# Minibinder variants against an AraC-type domain protein

The target was the AraC-type arabinose-binding/dimerisation domain-containing protein from Oenococcus oeni.

Target sequence: MNFYSVILEKTVLFYKGGEFTAHENWKHKRMFHKGDYEIILCVKGPIYIQLDQEQYVINAGEVLLIPPFINFFGYKNSTQGVDFYWLHFFQDSKNQKLISKKVI

Starting sequence of the 72-residue minibinder: MKVYRLRTDNGREFRVIARNADEAARVLAEILVEERRANGVDVTDEEVAELIEEIRRQLEASPDGTVERPLN

All structures and binding effects described here were predicted by computation, and none was measured.

## The binder's second strand and first helix

The first design changed binder phenylalanine 14 to tryptophan in the second strand, where the phenylalanine had rested against target Phe20. Predicted binding was much stronger. Trp14 lay against the same target ring, so the gain probably came from the larger indole covering the hydrophobic surface more fully. This design became the parent sequence, the best so far and the basis for further mutations.

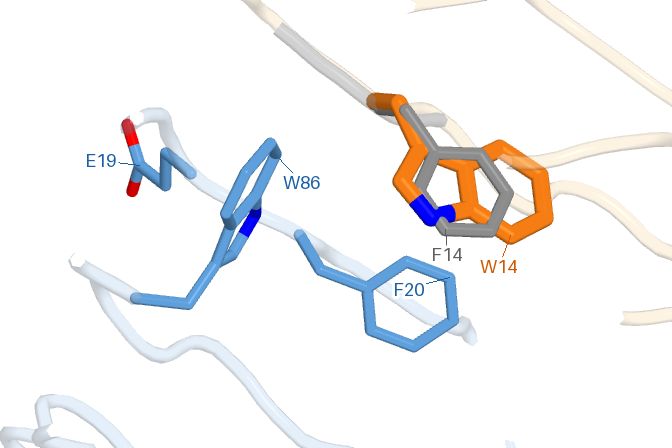
Binder phenylalanine 14 to tryptophan, with the old side chain in gray, the new one in orange, and target Glu19, Phe20 and Trp86 in blue. Each close-up shows one of several predicted models, with close polar atoms joined by dashes; the description keeps to bonds found in a majority of the models.

In the binder's first helix, glutamate 30 was changed to valine. The glutamate had made a hydrogen bond to target Tyr15 and a salt bridge with target Lys16. This design ranked far worse than the parent sequence. Val30 only grazed Lys16, and since a short hydrocarbon side chain can make neither polar interaction, their loss was the likely cause.

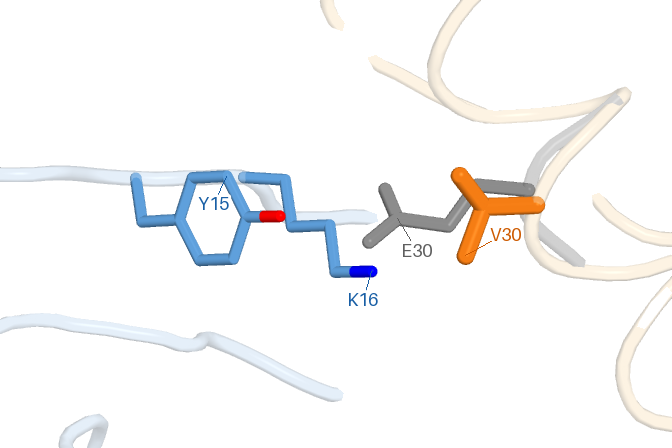
Binder glutamate 30 to valine, beside target Tyr15 and Lys16.

Back on the strand, binder valine 16, which packed against target Trp86, was mutated to isoleucine. Predicted binding was essentially unchanged. Ile16 met the same tryptophan, and its extra carbon apparently added little to a contact that valine already made. The parent sequence kept Val16.

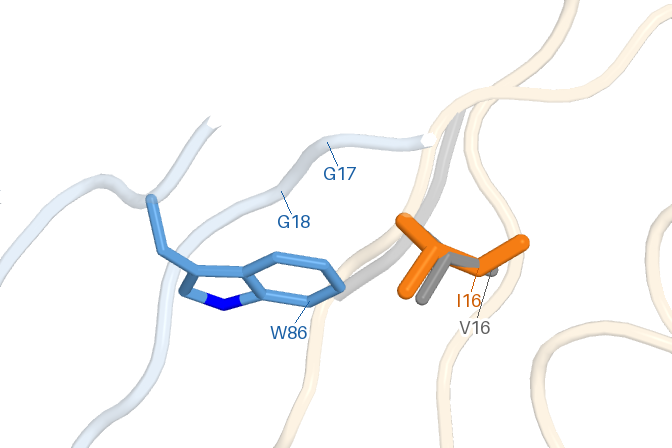
Binder valine 16 to isoleucine, with target Gly17, Gly18 and Trp86.

The next design changed binder glutamate 30 to tyrosine, again replacing the partner of target Tyr15 and Lys16. The mutation was predicted to weaken binding greatly. The binder could not be placed reliably on the target, which left no new contacts to interpret. Loss of the negative charge was a plausible reason, since tyrosine can form a hydrogen bond but normally cannot form a salt bridge.

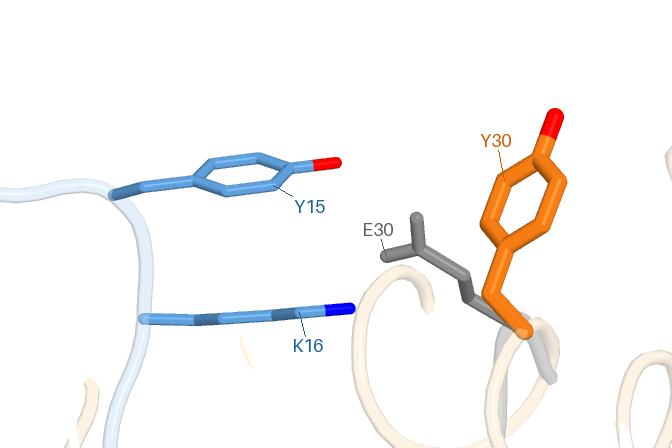
Binder glutamate 30 to tyrosine, near target Tyr15 and Lys16.

One helical turn along, binder glutamate 34 was changed to tryptophan. The glutamate had lain against target Met31. Predicted binding was far weaker, and the modelled arrangement of the complex was too uncertain to read. Methionine often packs well with aromatic rings, but this site may have lacked room for one so large.

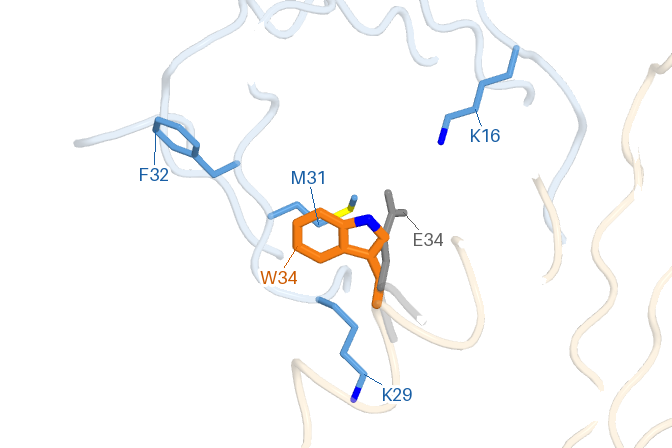
Binder glutamate 34 to tryptophan, with target Lys16, Lys29, Met31 and Phe32.

## Around target Trp86 and the loop residues

Binder glycine 11, in the second strand, was mutated to tryptophan. The glycine had made only glancing contact with target Thr21, Ala22 and His23. The design ranked about level with the parent sequence. Trp11 did pack against His23, but a contact at the rim of an interface may bury too little surface to matter. The mutation was not carried forward.

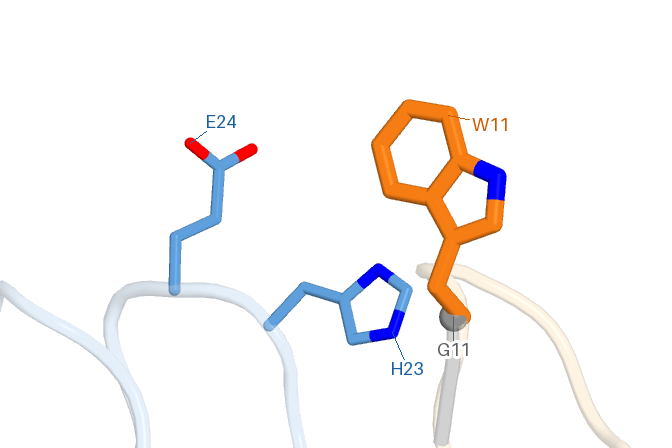
Binder glycine 11 to tryptophan, beside target His23 and Glu24.

Changing binder valine 16 to glutamate put a charged side chain where the valine had met target Trp86. Predicted binding was reduced. Glu16 merely brushed target Gly17, Gly18 and Trp86. Elsewhere, binder Ile17 lost its backbone hydrogen bond with target Gly17, and binder Glu34 came away from target Met31. Given that isoleucine had been tolerated, the position seemed to need a nonpolar group, probably because a carboxylate is costly to strip of water against an aromatic ring.

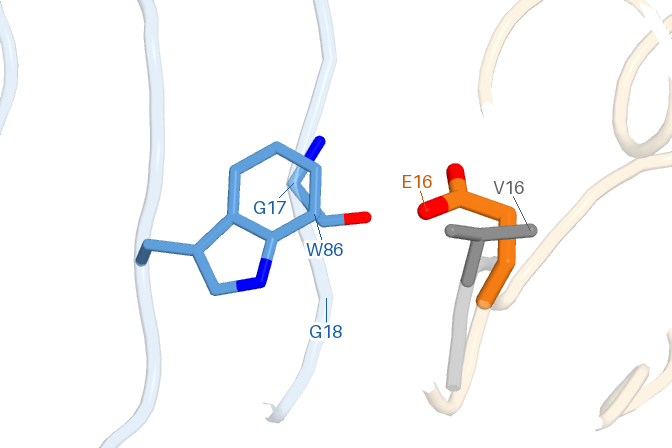
Binder valine 16 to glutamate, with target Gly17, Gly18 and Trp86.

Another design took binder glutamate 34 to tyrosine, at the helix position that leaned on target Met31. It ranked far worse. Tyr34 packed against both Lys29 and Met31 of the target, but binder Glu30 lost its hydrogen bond to target Tyr15, and binder Ala38 lost its contact with target Lys29. Together with the tryptophan result, this suggested that a bulky ring here disturbed the seating of the helix, at a cost greater than any local gain.

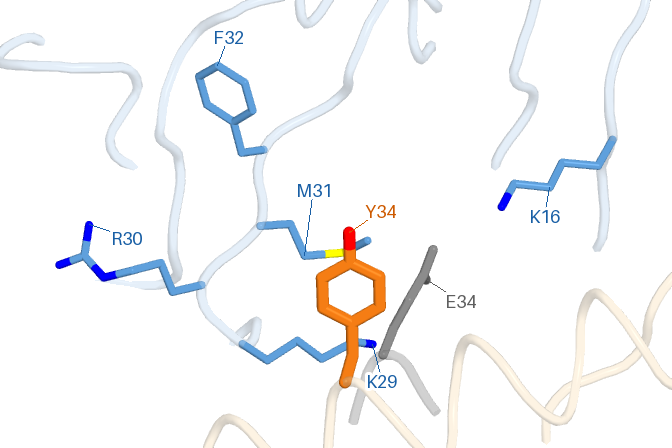
Binder glutamate 34 to tyrosine, among target Lys16, Lys29, Arg30, Met31 and Phe32.

## The strand pairing at target Gly17 and Glu19

Binder isoleucine 17, whose backbone was hydrogen-bonded to that of target Gly17, was changed to leucine. Predicted binding improved. Leu17 made the same backbone bond, so the contacts did not explain the difference. Moving the side chain's branch point away from the backbone may have eased the local fit. The design became the parent sequence, now carrying Trp14 and Leu17.

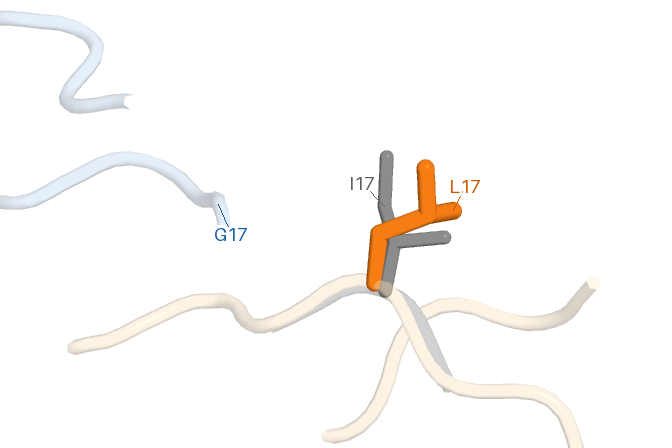
Binder isoleucine 17 to leucine, opposite target Gly17.

Binder arginine 15 was then mutated to lysine. The arginine had engaged target Glu19 through a backbone hydrogen bond, side-chain packing and a salt bridge. There was little change in predicted binding. Lys15 preserved all of these interactions, suggesting that either long, positively charged side chain could serve. Arg15 stayed in the parent sequence.

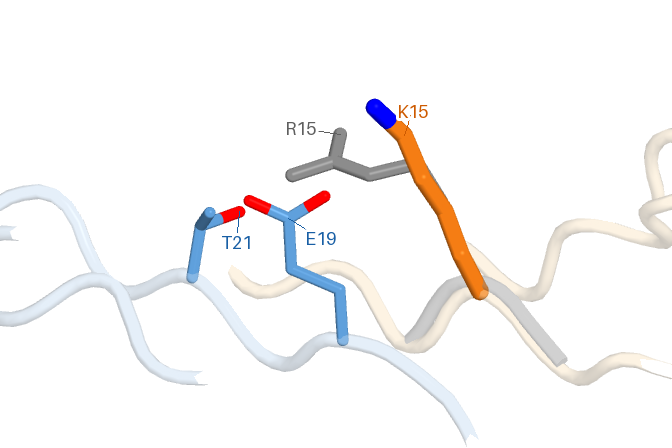
Binder arginine 15 to lysine, with target Glu19 and Thr21.

The mutation of binder arginine 15 to tyrosine replaced that same partner of target Glu19 with an uncharged ring. This design also ranked about the same as the parent sequence. The binder, however, sat differently, with its Tyr15 against target Phe14 and the backbone of that residue bonded to target Gly17. The new contacts may have offset those lost, so the result did not show that tyrosine suited the original arrangement. Arginine was again retained.

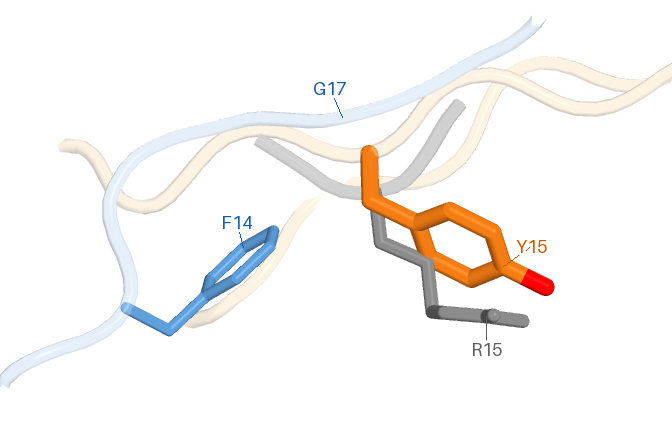
Binder arginine 15 to tyrosine, with the old binder laid onto the new pose beside target Phe14 and Gly17.

Next, binder arginine 15 was changed to proline, altering the backbone as well as the side chain that faced target Glu19. Predicted binding was greatly reduced, and no dependable model of the complex emerged. Proline lacks an amide hydrogen and restricts backbone shape, so it probably disrupted the pairing between binder and target strands. Both lysine and tyrosine had retained a backbone hydrogen bond to the target.

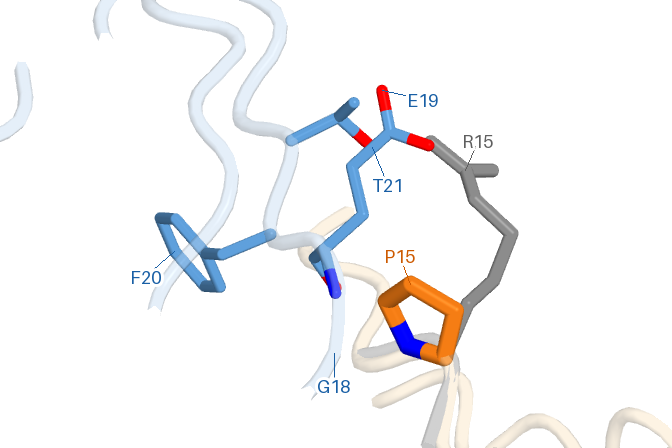
Binder arginine 15 to proline, laid onto the earlier design's pose, with target Gly18, Glu19, Phe20 and Thr21.

## The helix face over target Trp86 and Lys16

Binder isoleucine 31, which reached from the helix to target Trp86, was mutated to glycine. The design ranked far below the parent sequence. Gly31 had only a faint contact with target Lys29, and although binder Val27 now met Trp86, other interactions fell away. Binder Arg12 left target Trp26, binder Glu34 left target Met31, and binder Glu35 lost its salt bridge with target Lys29. Removing the side chain probably left a hydrophobic gap and let the binder shift, and glycine's flexibility may also have loosened the helix.

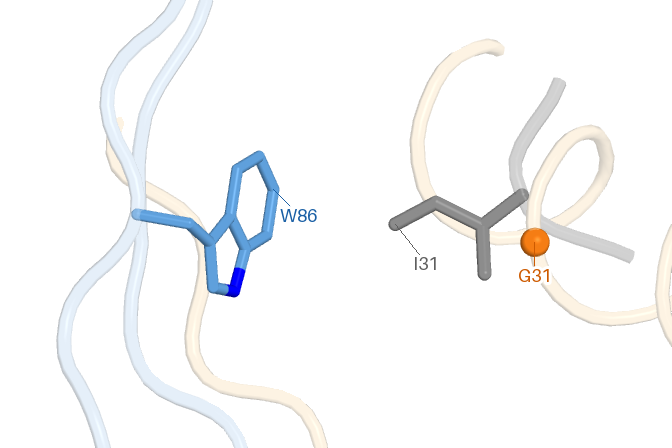
Binder isoleucine 31 to glycine, next to target Trp86.

The change of binder glutamate 30 to tyrosine was repeated, this time in the parent sequence containing Leu17. Here too the glutamate had been bonded to target Tyr15 and Lys16. Once more, predicted binding was much weaker. Tyr30 found no consistent partner on the target, and binder Glu34 lost the packing against target Lys29 that it had in this parent sequence. The tyrosine hydroxyl was apparently no substitute for a carboxylate.

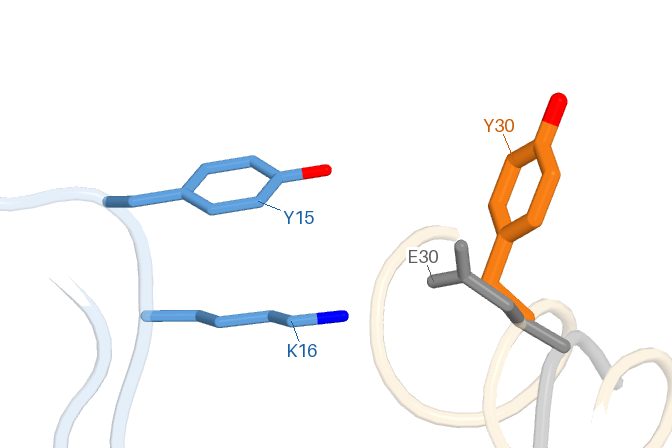
Binder glutamate 30 to tyrosine, shown with target Tyr15 and Lys16.

A related design changed binder glutamate 30 to phenylalanine, offering target Tyr15 and Lys16 a plain ring in place of the hydrogen bond and salt bridge. It was predicted to weaken binding sharply. Phe30 packed against Lys16, but the polar bonds were gone, and binder Glu34 again parted from target Lys29. Valine, tyrosine and phenylalanine differ in size and polarity, so their shared lack of a negative charge was the simplest explanation for their similar outcomes.

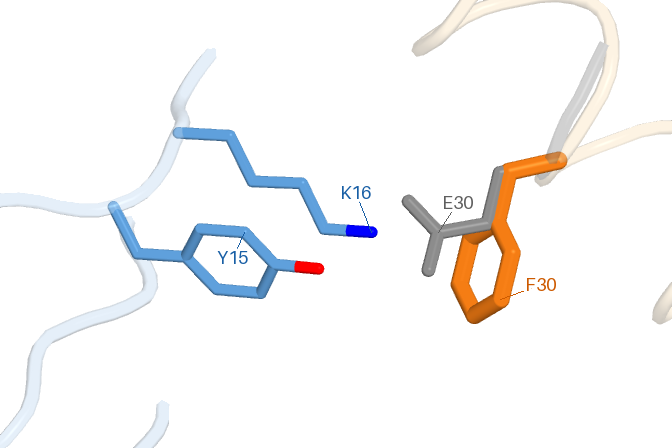
Binder glutamate 30 to phenylalanine, beside target Tyr15 and Lys16.

## The patch formed by target Phe20, Ala22 and Trp26

In the second strand, binder arginine 12 was mutated to tyrosine. The arginine had stretched across target Phe20, Ala22 and Trp26. Predicted binding was stronger. Tyr12 covered the same residues, and binder Trp14 now also reached target Trp86. An aromatic ring likely matched this nonpolar patch better than a flexible, charged chain did, and the added packing of Trp14 may have contributed. The mutation was kept.

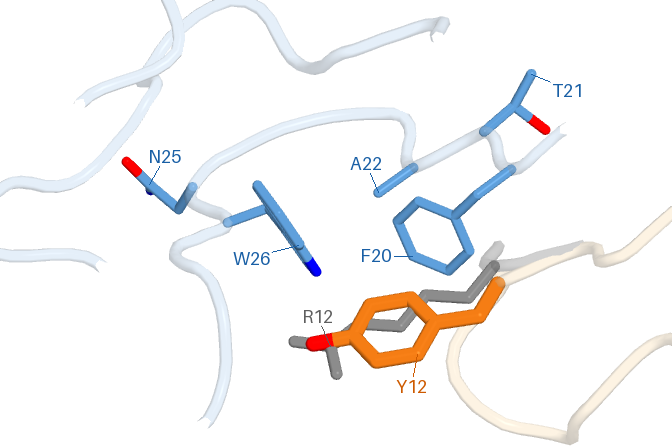
Binder arginine 12 to tyrosine, with target Phe20, Thr21, Ala22, Asn25 and Trp26.

## The whole interface

The best design overall combined phenylalanine 14 to tryptophan, isoleucine 17 to leucine and arginine 12 to tyrosine, all in the binder's second strand. It ranked far better than the starting sequence, and its interface was predicted with confidence.

Final sequence: MKVYRLRTDNGYEWRVLARNADEAARVLAEILVEERRANGVDVTDEEVAELIEEIRRQLEASPDGTVERPLN

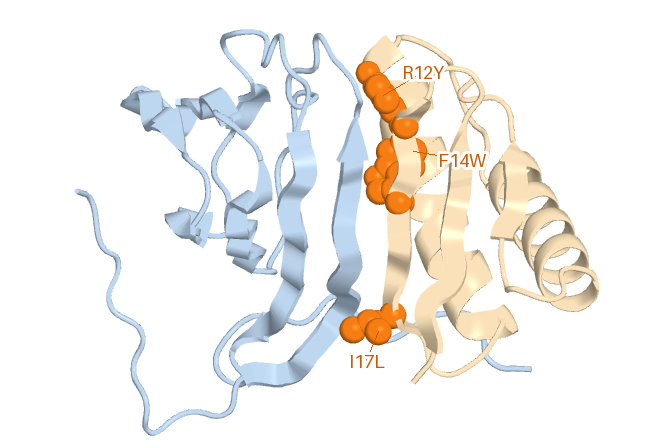
The whole final complex, with the target in pale blue, the binder in pale orange and the side chains that differ from the start as orange spheres.

The predictions favored a binder whose strand paired with the target's, through backbone hydrogen bonds from binder positions 13, 15 and 17 to target Thr21, Glu19 and Gly17. Along that strand they preferred aromatic side chains over the target's nonpolar surface, with Tyr12 on target Phe20, Ala22 and Trp26, and Trp14 on target Phe20 and Trp86. Binder position 16 suited valine or isoleucine, position 17 did better with leucine than isoleucine, and either arginine or lysine at position 15 maintained the salt bridge to target Glu19.

On the binder's helix, the predictions favored keeping Glu30 as the charged partner of target Tyr15 and Lys16, Ile31 as hydrophobic cover for target Trp86, and Glu34 against target Lys29 and Met31. Binder Glu35 and Ala38 also met target Lys29, and binder Met1, in a loop, touched target Phe14, but these positions were never varied. The changes to avoid, judged by predicted binding, were proline at binder position 15, a negative charge at 16, uncharged replacements such as valine or an aromatic ring at 30, glycine at 31 and bulky rings at 34.